Engineer: The target is damage-inducible protein DinB from Actinomycetota, possibly a single domain of it: MLNQEKLLLHMAWANQYVLSTLESLTDSDWQLRLTEDDWSIQELANHIVLASGGYAHRVSGIAVSSGLNQKMVIPLADLKKYCAQADEVLRLASHKPDQVDMYIRDGVEIGRSRSTIISQSIHHATEHRAQISDTLKVHGIRILDLDAIDLWAFSDIAGEINKVEV
The starting design is a 68-residue minibinder: SSPLSAEQLADLVNNVVAAAGGSRDDVTPEHIAFVARVFGLDEEETRQLVRALGFDEDDFREVLRLLQ

Backbone model:
Amino acid sequence: MLNQEKLLLHMAWANQYVLSTLESLTDSDWQLRLTEDDWSIQELANHIVLASGGYAHRVSGIAVSSGLNQKMVIPLADLKKYCAQADEVLRLASHKPDQVDMYIRDGVEIGRSRSTIISQSIHHATEHRAQISDTLKVHGIRILDLDAIDLWAFSDIAGEINKVEV
Amino acid sequence: SSPLSAEQLADLVNNVVAAAGGSRDDVTPEHIAFVARVFGLDEEETRQLVRALGFDEDDFREVLRLLQ
Repeated sequence: MLNQEKLLLHMAWANQYVLSTLESLTDSDWQLRLTEDDWSIQELANHIVLASGGYAHRVSGIAVSSGLNQKMVIPLADLKKYCAQADEVLRLASHKPDQVDMYIRDGVEIGRSRSTIISQSIHHATEHRAQISDTLKVHGIRILDLDAIDLWAFSDIAGEINKVEV
Repeated sequence: SSPLSAEQLADLVNNVVAAAGGSRDDVTPEHIAFVARVFGLDEEETRQLVRALGFDEDDFREVLRLLQ
């Protein structure tokens, strides 16, 4: 039976790749937006990390990035650390039996299966990494290639390639 | 590495208790190992956490075994 291990390992790697790529941005570049109604690069990067922290907390009770919000200036080293911790919690939680995890949102107690929360974390990070790429591209900043962080690229570095010369 | 500060240790203890479902009575070496792995604790830091939770040297050895 296939499991989510590879997807979670890929997510952790891809998240770190993107955060490291953003290290080269100037302070003004961090404020760039696709449109005025969209989040800035800073807000998108924060959202990936803090949302992963929220998903991790729902499935484990562990607090990784307490007291932070999407609009803060968070040092990139801290973002990398929080993201690695949250993604590792999600990976380790995926090894446990599925169950309904209870949490409170907007004053309402909500139950979701652990598998749904973990799966949502994978899709959520993927969507927002794409938004970062598009935002940079619209402003002529070509430092992030989504093909360099897809599952084919991940499979290559994991040593899964079986090449036959012709 | 440097010893954990009292604040760092309290935060880690709280995370172990949270991982156990919120009751200190339900904490096991597995919960301690889980937190130690997530936060990247070395052996000395892990020993501090084990002791702060009131666990003994046998429990500490079990935590190290789980971290292998």
Where do they meet?

Analyst: All structures and binding effects here come from a computer model's assessment of the interface, without measurement. On the binder's first helix, N15 and A18 meet a target loop containing G61, I62 and A63. On its second, F34, R37, V38 and F39 together cover target I62 and the helical residues Q85, V89 and L92.

Engineer: What happens with F to A at binder position 39, where the ring rests on target I62 and Q85?

Analyst: Predicted affinity is lower, with no reliable placement of the binder. Alanine probably leaves a gap where the ring sits.

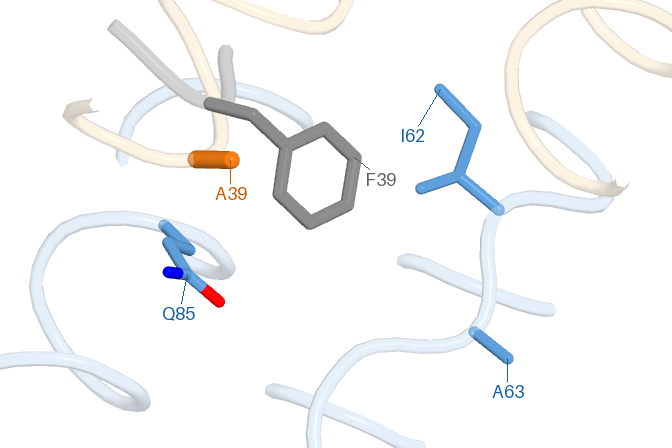
F to A at position 39, with the old side chain gray, the new one orange, and target I62, A63 and Q85 blue. Only one of the repeated predictions is pictured each time, with dashes for its possible hydrogen bonds; the text goes by what most predictions agree on, which may be fewer bonds.

Engineer: Binder N15 touches target I62 and hydrogen-bonds to the backbone of A63. What about N to W at position 15?

Analyst: The mutation is predicted to be damaging, and the pose is uncertain. The bulky indole may be unable to reproduce the small amide's hydrogen bond.

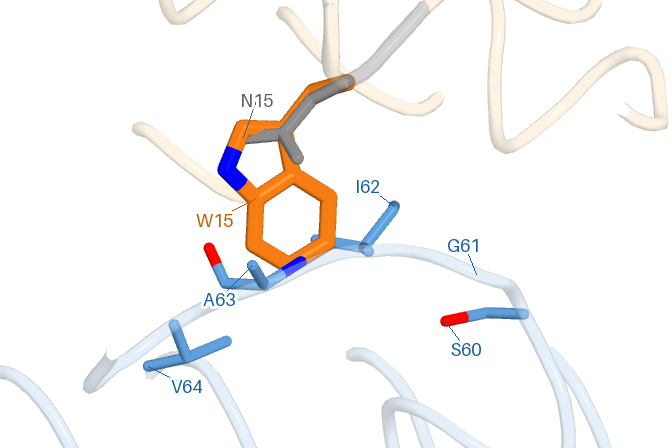
N to W at position 15, overlaid on the earlier pose beside target S60 through V64.

Engineer: And N to F at position 15, replacing that same loop contact?

Analyst: This candidate is less likely to bind, by the model, and has no dependable pose. Phenylalanine's side chain cannot form that hydrogen bond, so both results suggest a need for a compact polar group.

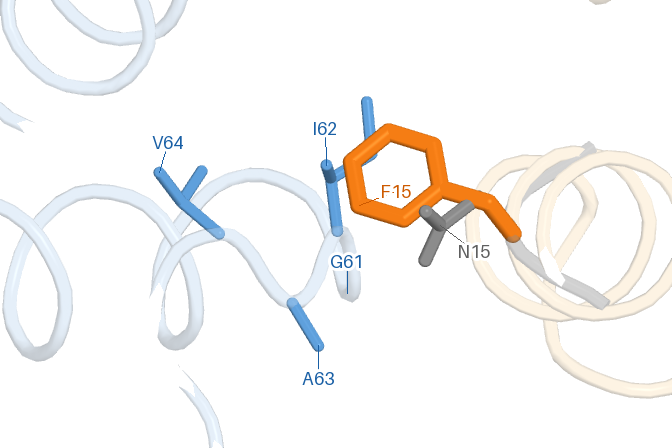
N to F at position 15, overlaid on the earlier pose beside target G61 through V64.

Engineer: Binder V35 only grazes target I62. How does V to I at position 35 fare?

Analyst: It is predicted to be tolerated, about level with the starting design, which remains the incumbent. The placement is too uncertain to show what the extra carbon does.

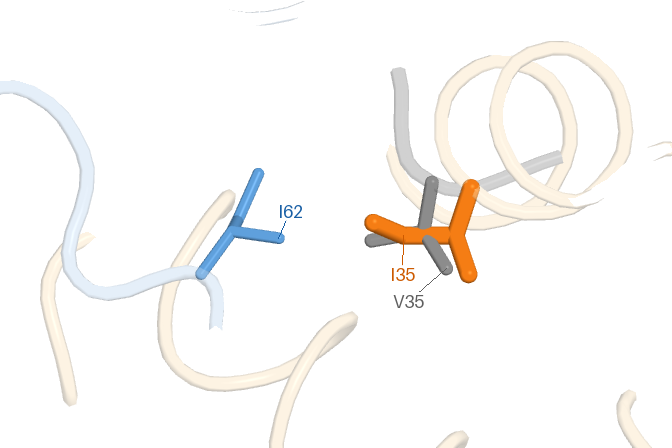
V to I at position 35, near target I62.

Engineer: What does F to Q at position 39 do in place of the ring on target I62 and Q85?

Analyst: It is expected to reduce affinity. No clear pose emerges, but a polar amide is plausibly a poor partner for isoleucine's hydrocarbon.

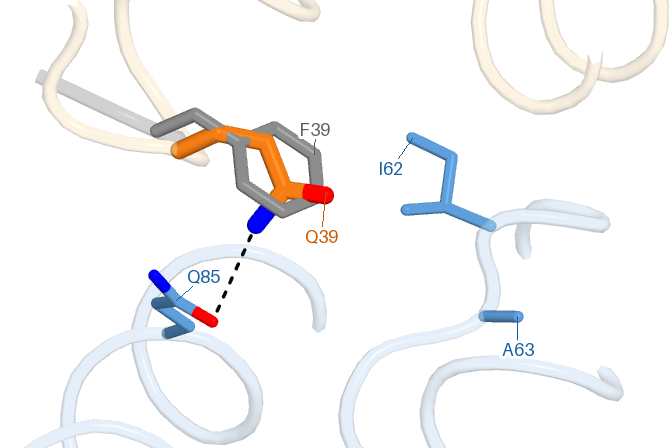
F to Q at position 39, with target I62, A63 and Q85.

Engineer: Binder A19 just brushes target S60. What follows from A to S at position 19?

Analyst: The modelled interface deteriorates, and its geometry is unsettled. The added hydroxyl might shed water without finding a hydrogen-bond partner.

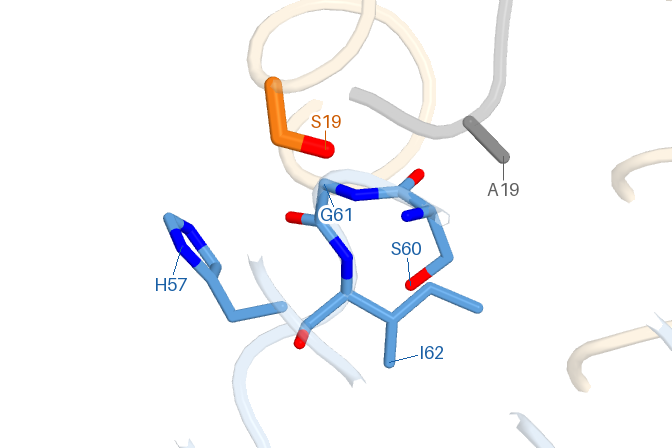
A to S at position 19, overlaid on the earlier pose near target H57, S60, G61 and I62.

Engineer: How about F to Y at position 39, adding a hydroxyl to the ring that meets target I62 and Q85?

Analyst: Predicted affinity drops, with no trustworthy pose. Aromatic character alone seems insufficient, perhaps because the hydroxyl is crowded or buried.

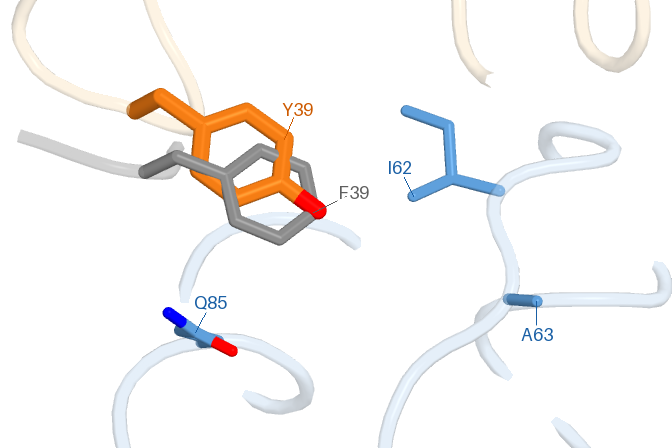
F to Y at position 39, beside target I62, A63 and Q85.

Engineer: And F to L at position 39, offering those target residues an aliphatic group?

Analyst: By the model, binding is less likely, and the arrangement is unresolved. Leucine is hydrophobic but may not reach as far as the ring.

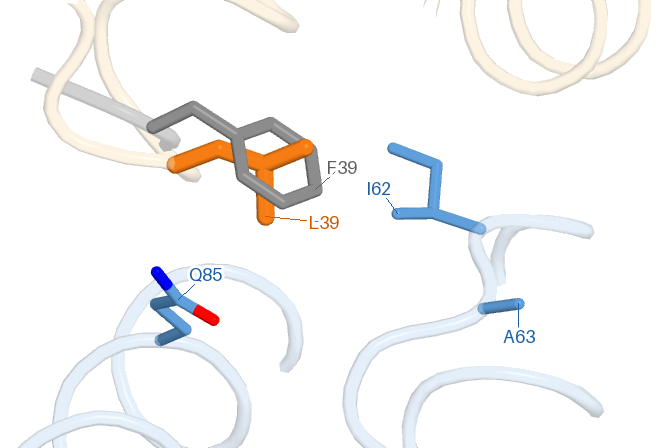
F to L at position 39, near target I62, A63 and Q85.

Engineer: What of F to I at position 39, at the same contact?

Analyst: That is predicted to be damaging too, again without a firm pose. A chain that branches near the backbone probably cannot imitate a flat ring.

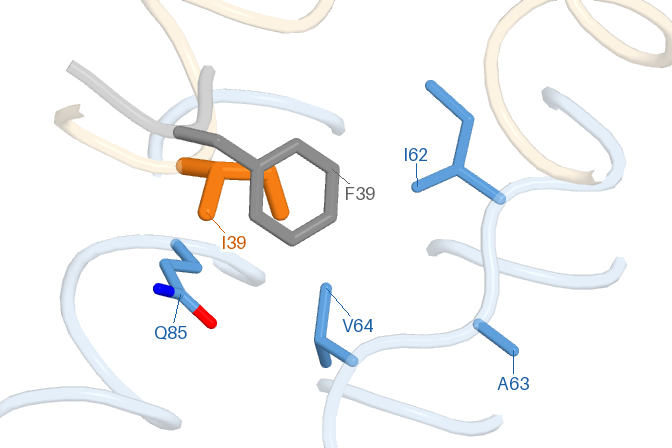
F to I at position 39, with target I62, A63, V64 and Q85.

Engineer: Binder R37 leans on target L92. What comes of R to L at position 37?

Analyst: Predicted affinity is lower, so the starting design stays the incumbent. The pose is unclear, but with target E88 nearby, this position may prefer a side chain that donates hydrogen bonds.

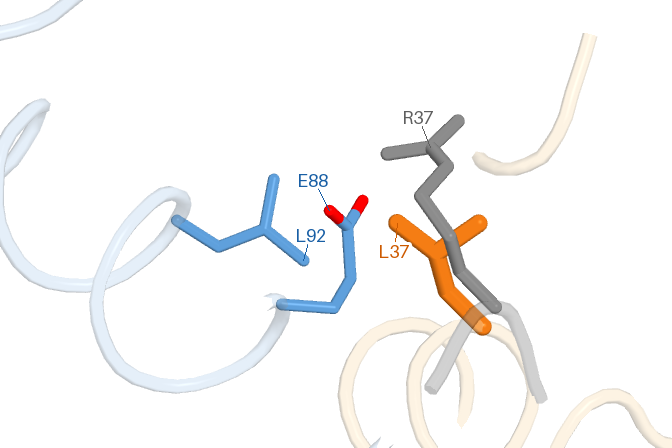
R to L at position 37, beside target E88 and L92.

Engineer: Binder F34 lies against target I62 and L92. What about F to M at position 34?

Analyst: The modelled interface improves, and this candidate becomes the incumbent. Methionine keeps both contacts, and binder A19 now rests on target I62. A flexible chain in place of a rigid ring may let the helices settle closer to the target.

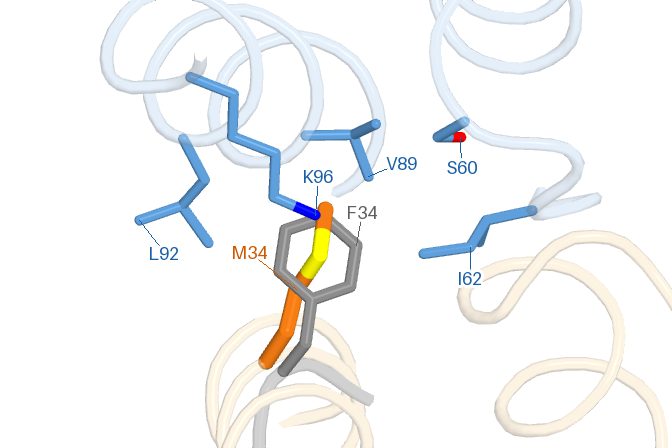
F to M at position 34, among target S60, I62, V89, L92 and K96.

Engineer: With that alanine touching target I62, what does A to W at position 19 do?

Analyst: It is expected to enhance affinity greatly, and joins M34 in the incumbent. Tryptophan contacts target S60, I62, L92, A93 and K96, with a backbone hydrogen bond to K96. Binder M34 also gains target V89. The broad indole appears to bridge the target's loop and helix, covering surface that alanine cannot reach.

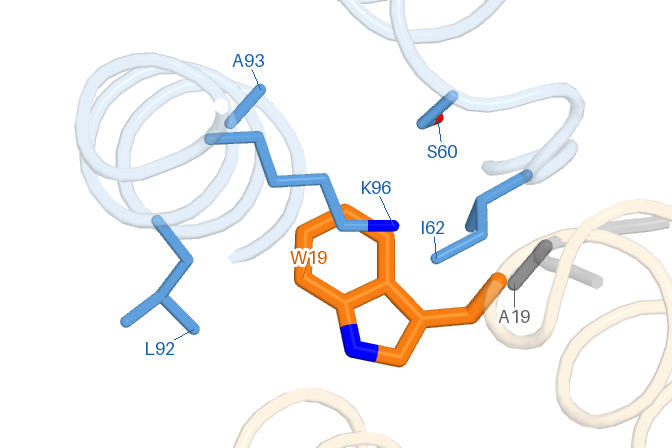
A to W at position 19, among target S60, I62, L92, A93 and K96.

Engineer: In this incumbent, binder R37 has no consistent target contact. How does R to H at position 37 fare?

Analyst: It is predicted to be advantageous and is carried forward with M34 and W19. Histidine sits against target E88 and hydrogen-bonds to it. Its shorter, less mobile side chain may hold a donor in place more easily than arginine's.

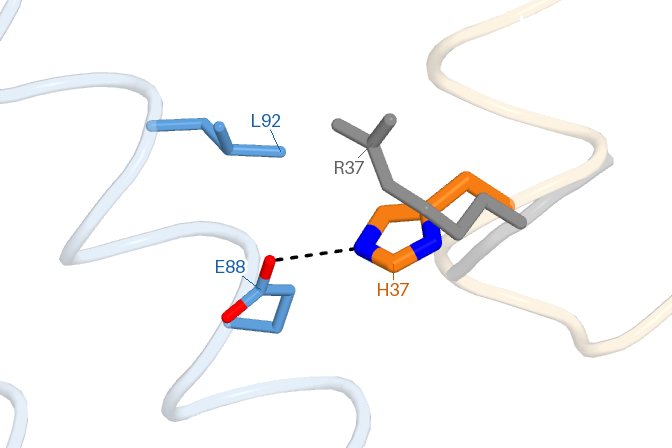
R to H at position 37, near target E88 and L92.

Engineer: Binder F39 still touches target I62 and Q85. What does F to L at position 39 do in this setting?

Analyst: Predicted affinity is far lower. Leucine keeps only target Q85, and binder N15 loses its hydrogen bond to the target's A63 backbone. The ring may therefore help align the loop with the binder's first helix.

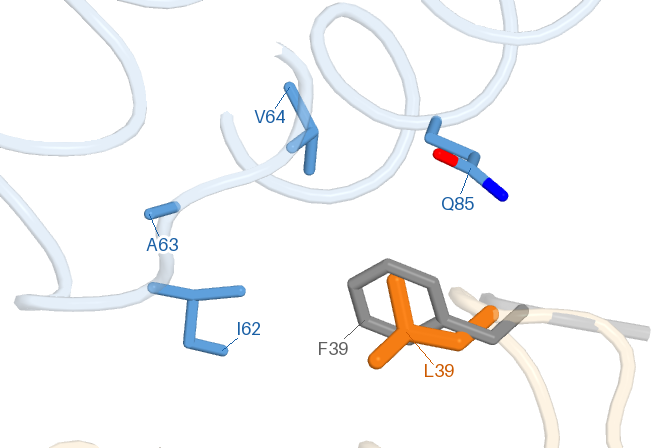
F to L at position 39, beside target I62, A63, V64 and Q85.

Engineer: Binder V38 fits against target Q85, E88 and V89. And V to I at position 38?

Analyst: The modelled interface deteriorates. Isoleucine trades target E88 for L92, while binder M34 loses target I62 and V89. One extra carbon may be enough to displace the neighboring methionine.

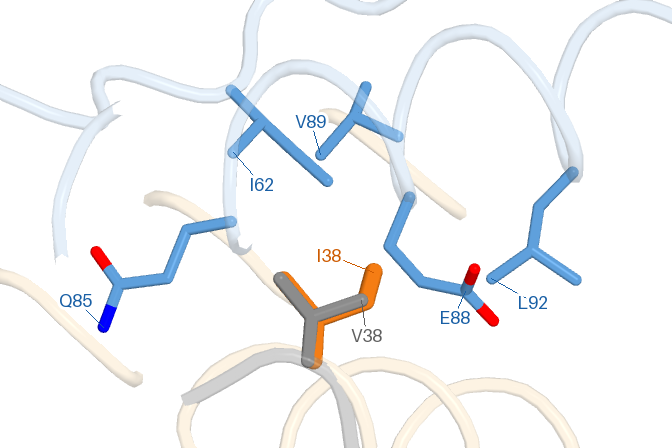
V to I at position 38, among target I62, Q85, E88, V89 and L92.

Engineer: Binder W19 spans target S60, I62, L92, A93 and K96. What about W to Y at position 19?

Analyst: It is expected to reduce affinity. Tyrosine retains target S60 and I62 and hydrogen-bonds to K96, but gives up L92 and A93; binder V38 also loses target E88. A single ring seems too small to span loop and helix.

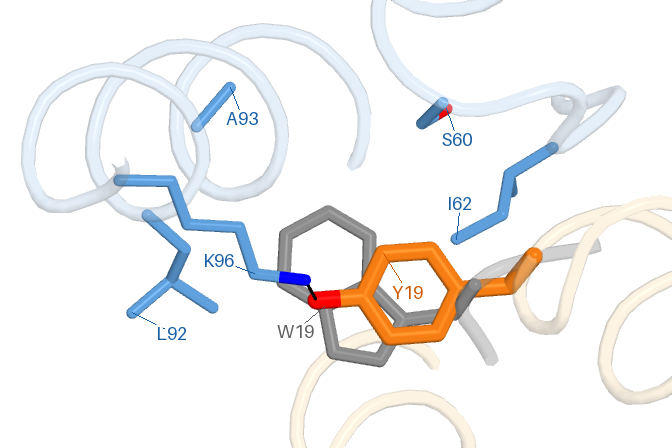
W to Y at position 19, with target S60, I62, L92, A93 and K96.

Engineer: How does V to Y at position 38 fare, where valine meets target Q85, E88 and V89?

Analyst: This candidate is much less likely to bind, by the model, and cannot be placed reliably. Taken with isoleucine, it suggests there is little room for anything larger than valine.

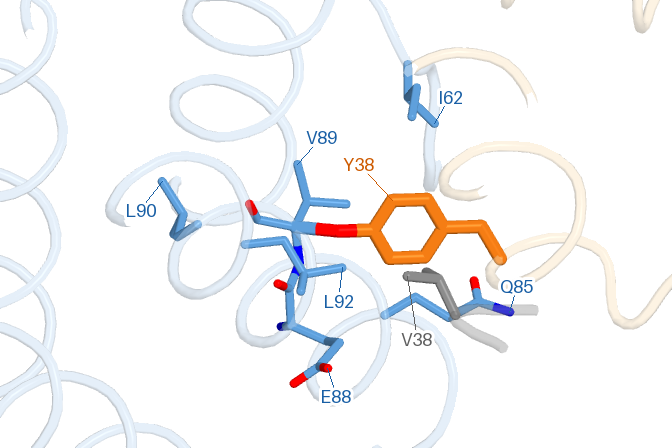
V to Y at position 38, near target I62, Q85, E88, V89 and L92.

Engineer: And W to V at position 19, replacing the indole between the target's loop and helix?

Analyst: That is predicted to be severely damaging, so the incumbent stands. Valine touches only target I62. Binder M34 loses target I62 and V89, and binder V38 loses target E88, suggesting that tryptophan also supports the second helix's fit.

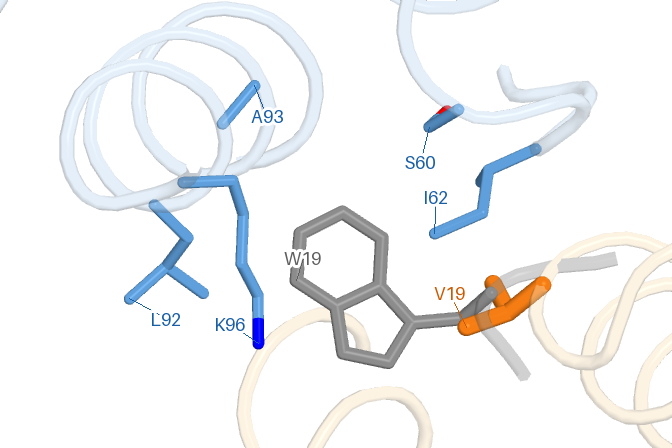
W to V at position 19, beside target S60, I62, L92, A93 and K96.

Engineer: Which candidate is best overall?

Analyst: The one combining F to M at position 34, A to W at position 19 and R to H at position 37. Its predicted affinity is far higher than the starting design's, and its interface is modelled with confidence. Its sequence is: SSPLSAEQLADLVNNVVAWAGGSRDDVTPEHIAMVAHVFGLDEEETRQLVRALGFDEDDFREVLRLLQ

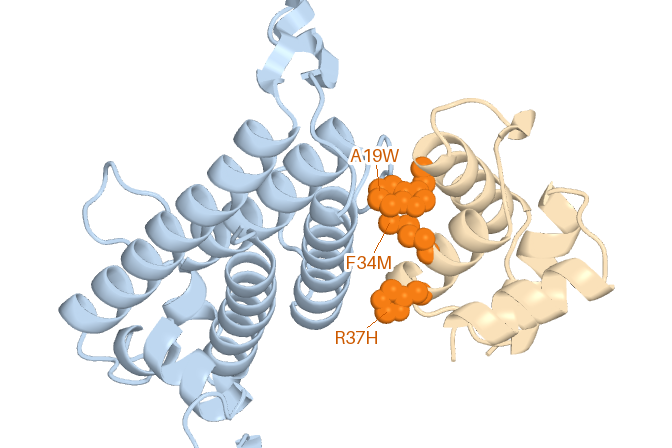
The final complex, with the target pale blue, the binder pale orange and the side chains that differ from the start as orange spheres.

Engineer: What does this target want from a binder?

Analyst: The predictions favor closely fitted hydrophobic cover over target I62, V89 and L92, flanked by hydrogen bonds. On the binder, that means a broad tryptophan at 19 joining loop to helix, a flexible methionine at 34, a compact valine at 38 and phenylalanine's plain ring at 39. Binder N15 supplies a hydrogen bond to the target's A63 backbone, and binder H37 another to target E88.

They disfavor aromatic bulk at 15, smaller side chains at 19, leucine at 37, larger side chains at 38 and every replacement tried at 39, even tyrosine.